# Substitutions in a nanobody against ribosomal-protein-alanine N-acetyltransferase

This site on bacterial ribosomal-protein-alanine N-acetyltransferase posed a problem of mixed chemistry. Aromatic and aliphatic side chains lay among acids, histidines and an arginine, so a binder had to cover nonpolar surface while accommodating the polar groups beside it. The structures and binding effects described here may be plausible, but all were computed and none was measured.

Target sequence: MAFPGELLHNVEIRKMVMADVPVVTALDRAEDPDPWTENIFRHELQLPMSHTLLAFGKREQGDRIAGFITFWMAADEVQLHKIVVSWPVRRRGVARKLFQAMTDQALARNLSRATLEVRRTNEAAVKLYETFGYRVTAVRKGYYDETGEDALIMSAELRPAAKPF

Starting nanobody: QVQLQESGGGLVQPGGSLRLSCAASGSVSSILIMGWYRQAPGKQRELVAAIRRDLSAGYADSVKGRFTISRDNAKNTVYLQMNSLKPEDTAVYYCTAFLKGSSNQYWGQGTQVTVSS

Structure prediction before any mutation:
């Protein structure tokens, strides 16, 4: 059953824990053309630079996963590695909420740069990232193994404009 | 399929340095993450450092500031520079790789690092 209701007011974000691995893996397999295995998600949880946040719709009968985002924060950079939103709740702001949560964590750590790779043909994601100040900085030919599709490398400066004071 | 070959282990005094190398061969274009784990006698294998194809790197707390992982994508080789070595760093160090789309985690045979006077 899809998550009913408006964007954002029925969705909460929290950190992934090991008990979430089966449901995250199942969502990834269902929604991403190039899914990760359970072992990859377990390994990410053991890496101190790796962070995965889940979005849940709240319900009396138990929360339902709406999406997740996996990113690394290391050195002076945040790097998005995967973002997945359940098909029934796409276009309801879950992806934006997850992306904003990643960005907020990067800003709280004073990281100055952000990067990601996105399928050239994923116009909706490209437009979303452009609203966060990302720009295409490179193209990697044949990056996505399953389709042979090219990736756009998009980057942003994260810091608010420095105060001249 | 990926084969991993470690080198660079040995005996070193406390405060010394070593550089480990791990060369990958086989289906190297599908490697998502490479890393180093270590196992001391009687202990569980533990993460040391990991690095992705785009060179994003991270470390266990016990080695931050002393160890540096790096990766040469042209040579399909990952390195671990270990500085300020302590006796508690003594272990067999294993190179590992995770491939995109595979449930297998690949391991090298390990290289011994011994920190002792």
């Amino acid at each position: 059953m899809a998550f009913p209701g408006e964007l954002l007011h029925n969705v909460e974000i929290r950190k992934m824990v090991m008990a979430d691995v089966p449901v995250v893996t199942a969502l990834d397999r269902a929604e991403d053309p190039d899914p990760w295995t359970e072992n990859i998600f377990r390994h990410e949880l053991q890496l101190p630079m790796s962070h995965t946040l889940l979005a849940f719709g709240k319900r009396e009968q138990g929360d339902r996963i709406a999406g997740f985002i996996t990113f690394w924060m290391a050195a002076d950079e945040v790097q998005l590695h995967k973002i997945v939103v359940s098909w029934p709740v796409r276009r309801r702001g879950v992806a934006r909420k997850l992306f904003q949560a990643m960005t907020d964590q990067a800003l709280a750590r004073n990281l100055s740069r952000a990067t990601l790779e996105v399928r050239r043909t994923n116009e909706a994601a490209v437009k979303l990232y452009e609203t966060f100040g990302y720009r295409v900085t490179a193209v990697r030919k044949g990056y996505y193994d399953e389709t042979g599709e090219d990736a756009l490398i998009m980057s942003a400066e994260l810091r608010p404009a420095a105060k001249p004071f | 399929q990926v084969q991993l070959q470690e080198s660079g282990g040995g005996l070193v005094q406390p405060g010394g340095s070593l550089r480990l190398s791990c060369a990958a061969s086989g289906s190297v274009s599908s490697i998502l993450i490479m890393g180093w784990y270590r196992q001391a006698p009687g202990k569980q294998r533990e993460l040391v450092a990991a690095i992705r194809r785009d060179l994003s790197a991270g470390y266990a707390d016990s080695v931050k500031g002393r160890f540096t992982i790096s990766r040469d994508n042209a040579k399909n080789t990952v390195y671990l520079q270990m500085n300020s070595l302590k006796p508690e760093d003594t272990a067999v160090y294993y190179c590992t790789a995770f491939l995109k789309g595979s449930s297998n985690q690949y391991w090298g045979q390990g290289t011994q690092v011994t920190v002792s006077s």

Residues are numbered sequentially along each chain, without an antibody numbering scheme. Every substitution was in the nanobody, and each round was built on and compared with the baseline, the best design up to that point.

## Round 1: S56K/F98H

In CDR2, S56 formed a hydrogen bond with target Q79, while F98 in CDR3 rested against target H43. Replacing them with lysine and histidine was predicted to impair binding severely. The variant could not be placed reliably on the target, leaving no contacts to show which substitution was responsible.

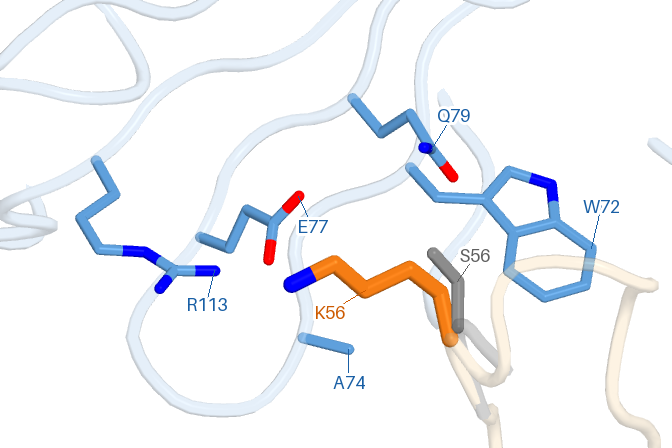
S56K, overlaid on the earlier pose near target W72, Q79 and R113, with the old side chain gray, the new one orange and target residues blue. Each close-up shows one of several predicted models, with close polar atoms joined by dashes; the text follows the consensus of the predictions, so the two can differ.

## Round 2: F98L

F98, the CDR3 partner of target H43, became leucine. This was predicted to improve binding, and the variant became the baseline. L98 kept the contact with H43 and also reached N39 and I40 on the same target helix. A branched side chain probably fitted this surface better than a flat ring.

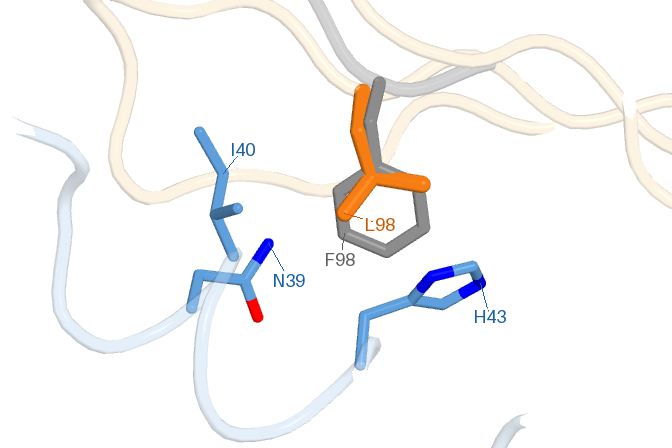
F98L beside target N39, I40 and H43.

## Round 3: D54N/S102L

D54 in CDR2 lay against target E117, acid beside acid, and made a backbone hydrogen bond to target R140. S102 in CDR3 only grazed target T37. Together, the substitutions were predicted to leave binding about the same, and neither was kept.

N54 hydrogen-bonded to target E117, while L102 remained peripheral. Relief of the repulsion may have been offset by losses elsewhere, including hydrogen bonds from binder Y37 and S56.

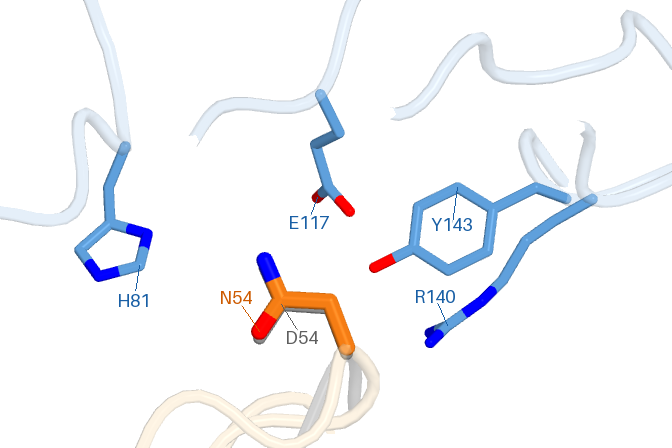
D54N among target H81, E117, R140 and Y143.

## Round 4: R53E/D54G

R53 in CDR2 leaned on target Y143, bonded to its backbone and formed a salt bridge with target D145. Reversing its charge, while removing the D54 side chain next to target E117, was predicted to weaken binding.

E53 retained only the packing, G54 scarcely reached target R140, and binder K100 lost its salt bridge to target D34. An acid near target D145 and a more flexible loop could both have contributed.

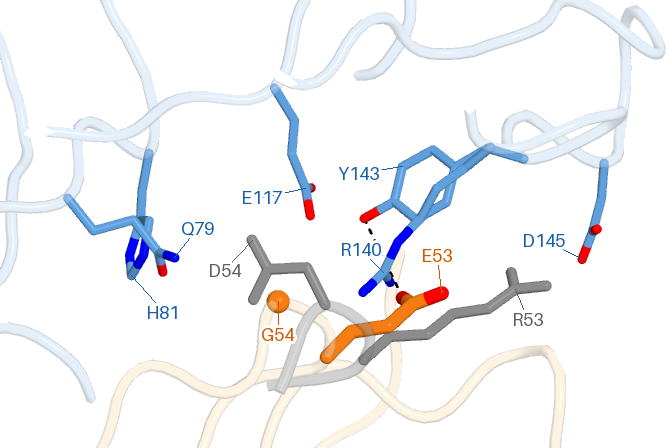
R53E/D54G with target E117, R140, Y143 and D145.

## Round 5: R52N/D54N

R52 in CDR2 formed a salt bridge with target E44, lay against target W72 and H81, and hydrogen-bonded to the latter. Both it and D54, the neighbour of target E117, became asparagine. The pair was predicted to impair binding.

The nanobody shifted, with N52 bonding to target Q79 and N54 to target E77 and T115. These bonds apparently did not repay the lost salt bridge and the separation of binder L32 from target W36 and I40.

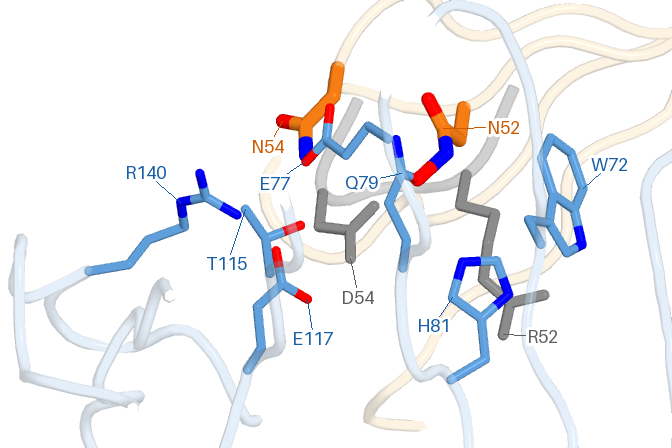
R52N/D54N with target W72, E77, Q79, H81 and T115.

## Round 6: D54Y/K100P

Tyrosine replaced D54 beside target E117 and R140, and proline replaced K100, the CDR3 residue paired with target D34. This combination was predicted to weaken binding.

Y54 spread over target R140, Y143 and I153, but P100 made only glancing contacts. The salt bridges from binder positions 53 and 100 both disappeared, which may have outweighed the added aromatic packing.

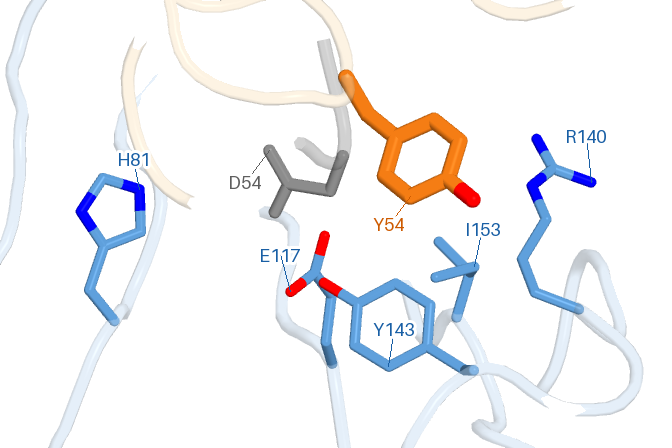
D54Y near target E117, R140, Y143 and I153.

## Round 7: L98F/S102M

L98, nestled against target N39, I40 and H43, reverted to phenylalanine, while S102, at the edge of target T37, became methionine. Binding was predicted to weaken sharply, and no dependable pose emerged. Giving up leucine probably cost something, in view of round 2, but the methionine's share could not be separated.

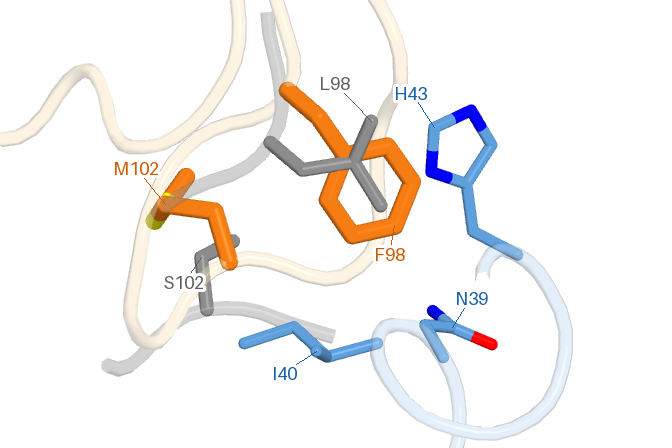
The L98F/S102M variant near target N39, I40 and H43.

## Round 8: R52N/N104T

Asparagine again replaced R52, which engaged target E44, W72 and H81. In CDR3, threonine replaced N104, which brushed target N39. These substitutions were predicted to impair binding greatly. The bound arrangement was too uncertain to interpret, although a second setback with R52N cast suspicion on that substitution without isolating it.

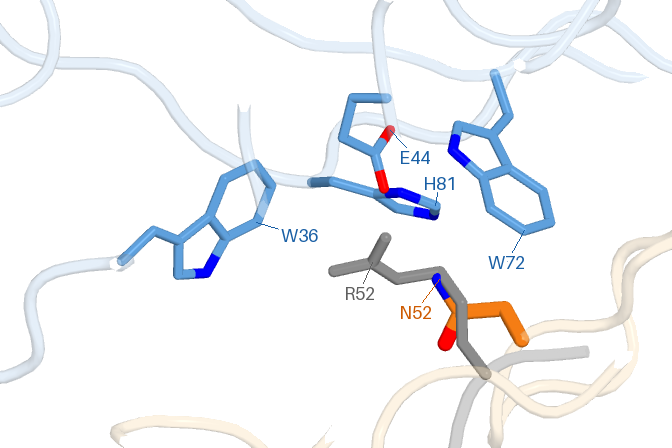
R52N with target W36, E44, W72 and H81.

## Round 9: R52P/S56R

This round altered two polar links from CDR2: R52 to target E44 and S56 to target Q79. The changes were predicted to weaken binding.

P52 touched only target W72. R56 gained a salt bridge to target D76 but approached the like charge of target R113, and binder R53 lost its bridge to target D145. The new attraction seemed insufficient to offset the disruption around it.

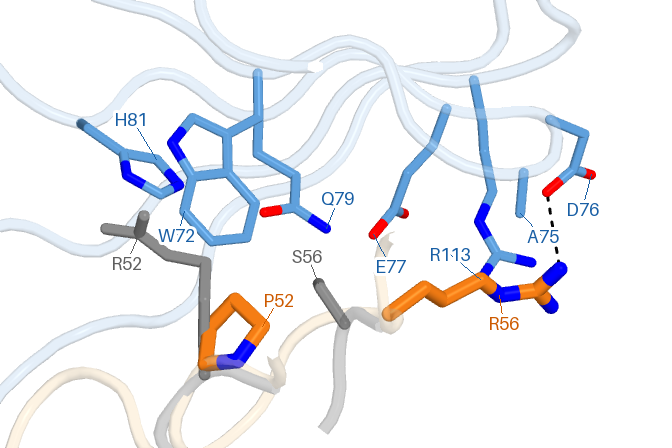
R52P/S56R near target W72, D76, Q79 and R113, with the old binder overlaid on the new pose.

## Round 10: L32Q

L32 in CDR1 covered target W36 and I40. Exchanging it for glutamine was predicted to impair binding. Q32 kept only a faint contact with I40, and binder R53 no longer rested on target Y143. Because glutamine is similar in size to leucine but polar, this single substitution suggested that the patch needed a hydrophobic partner.

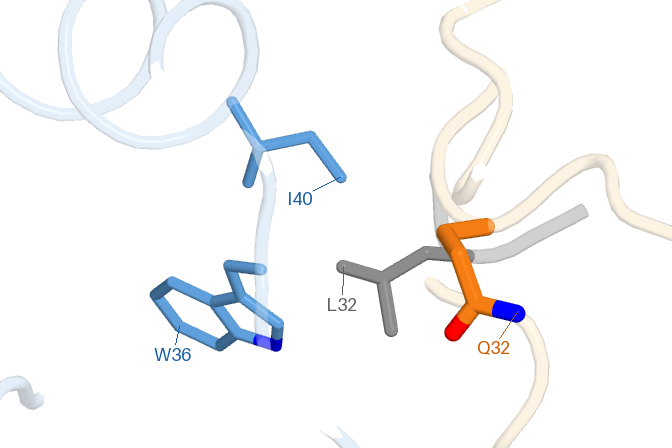
L32Q beside target W36 and I40.

## Round 11: R52F/L98N

R52, the partner of target E44, W72 and H81, became phenylalanine, and L98, against target N39, I40 and H43, became asparagine. Predicted binding was essentially unchanged, so the baseline still carried F98L alone.

F52 settled among target W36, W72 and H81, while N98 held on to I40 and H43. Ring packing may have compensated for the missing salt bridge, though opposing effects of the two substitutions could also have cancelled.

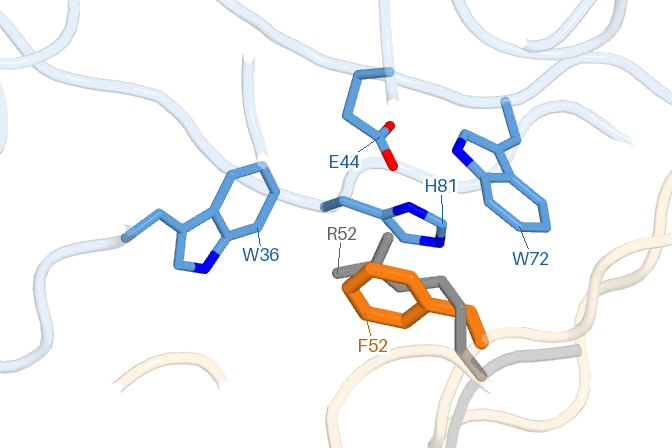
R52F with target W36, E44, W72 and H81.

## Round 12: R52H/D54S

Histidine replaced R52 at its contacts with target E44, W72 and H81, and serine replaced D54 next to target E117. The pair was predicted to strengthen binding greatly, and both substitutions entered the baseline.

H52 lay against target W72 and H81 without the salt bridge. S54 hydrogen-bonded to target Q79 and made backbone hydrogen bonds with R140 and Y143. Elsewhere, binder A50 reached target L47 and binder K100 reached target W36.

A compact ring plausibly suited the aromatic patch, while a small neutral side chain avoided repulsion. Neither could take sole credit, and earlier variants lacking the D54 charge had brought no gain.

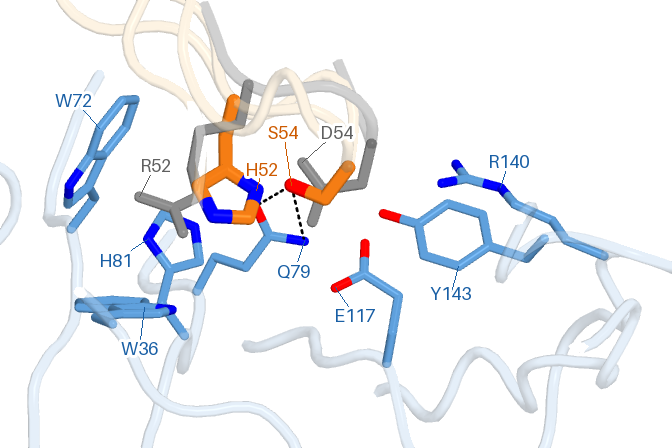
R52H/D54S among target W72, Q79, H81, E117, R140 and Y143.

## Round 13: A57T/S102E

A57 in CDR2 skimmed target W72 and A74, and S102 now made a backbone hydrogen bond to target T37. Introducing threonine and glutamate was predicted to impair binding. Both positions kept their contacts, although binder N104 lost a backbone hydrogen bond to target N39. So small a change in contacts offered little explanation.

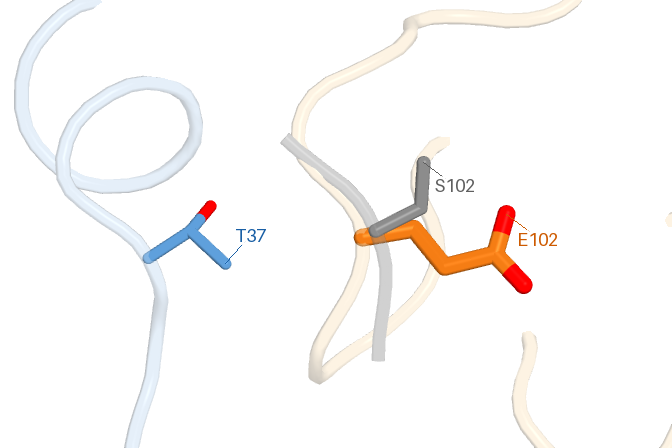
S102E beside target T37.

## Round 14: A57T

A57, lightly touching target W72 and A74, became threonine on its own. This was predicted to have little effect on binding and was not retained. T57 stayed marginal, while a hydrogen bond gained by binder S56 accompanied one lost by S54. The comparison implicated S102E, alone or in combination, in the preceding decline.

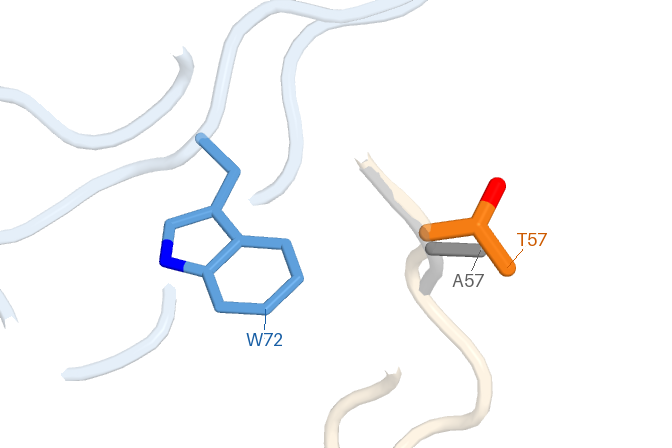
A57T beside target W72.

## Round 15: N104Y

N104, linked to target N39 by a backbone hydrogen bond, became tyrosine. Binding was predicted to stay about level, and the baseline stood. Y104 preserved the bond and added no contact, as might be expected when an interaction depends on the main chain.

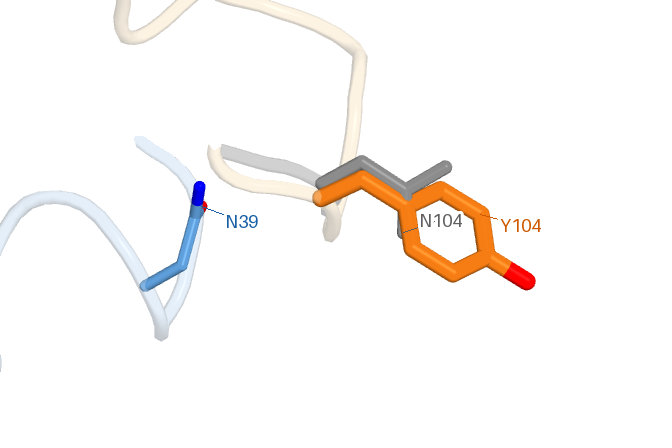
N104Y beside target N39.

## Round 16: G101R/Q105T

In CDR3, G101 had no consistent target contact, and Q105 only just reached target N39 and H43. Arginine and threonine at these positions were predicted to improve binding, and both were carried forward.

T105 hydrogen-bonded to target N39, while R101 brushed target D34 and T37. Binder H52 gained a hydrogen bond to target H81, though some other contacts were lost. The shorter polar residue and the extra positive charge near an acid may each have helped, but they were not tested separately.

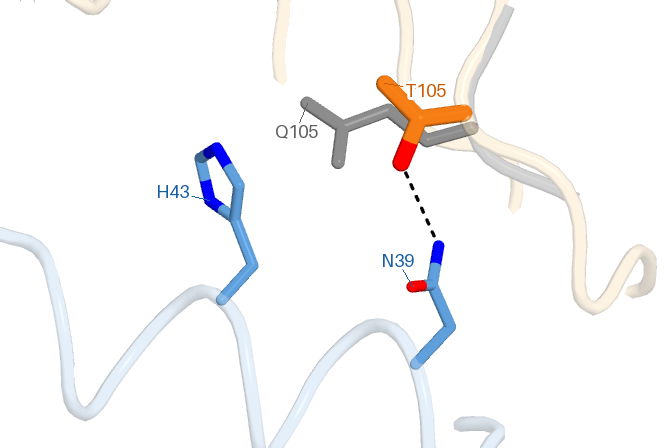
Q105T with target N39 and H43.

## Round 17: S56M

S56, which now rested against target Q79, became methionine. The substitution was predicted neither to strengthen nor to weaken binding appreciably, and it was not kept. M56 stretched across target W72, M73, A74, E77 and Q79, but binder H52 and S54 lost their hydrogen bonds to target H81. Broader coverage may simply have traded against those polar contacts.

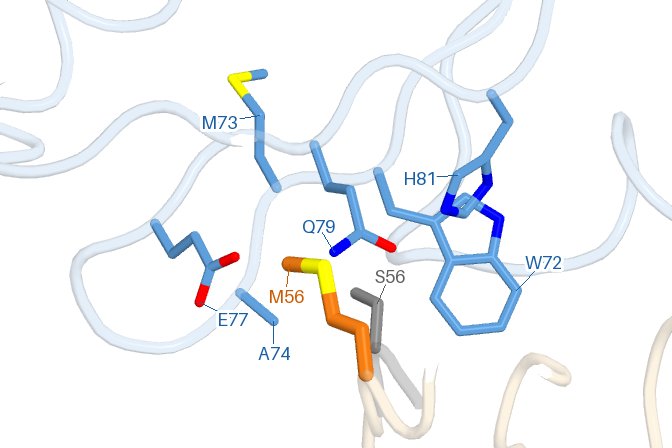
S56M with target W72, M73, A74, E77, Q79 and H81.

## The design with R52H/D54S/F98L/G101R/Q105T

The best design combined the substitutions from rounds 2, 12 and 16. It was predicted to bind far more strongly than the starting nanobody, and its interface was modelled with confidence.

Final nanobody: QVQLQESGGGLVQPGGSLRLSCAASGSVSSILIMGWYRQAPGKQRELVAAIHRSLSAGYADSVKGRFTISRDNAKNTVYLQMNSLKPEDTAVYYCTALLKRSSNTYWGQGTQVTVSS

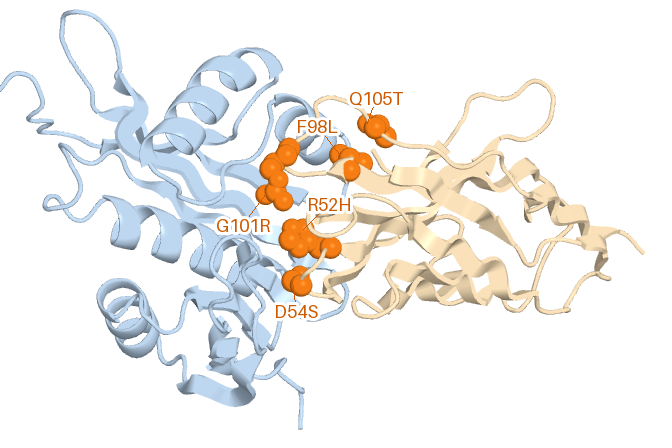
The final complex, with the target pale blue, the binder pale orange and the side chains that differ from the start as orange spheres.

## What this target wants from a binder

The predictions favored aliphatic side chains against the target's helix and adjoining loop: binder L32 on W36 and I40, and binder L98 on I40 and H43. Around these, they favored K100 paired with target D34, and T105 bonded to target N39, introduced together with R101. Framework Y37 and L47 also contacted the target but were never varied.

In CDR2, the preferred combination was a compact ring, H52, against target W72 and H81, with the small, neutral S54 near target Q79 and R140. R53 remained against target Y143.

The predictions argued against glutamine at binder position 32 and phenylalanine at 98. Less certainly, because they came from paired substitutions, they disfavored asparagine or proline at 52, glutamate at 53 or 102, a positive charge at 56, and proline at 100. Extra bulk alone at 56, 57 or 104 brought no predicted gain, suggesting that matching each patch's chemistry mattered more than covering more of it.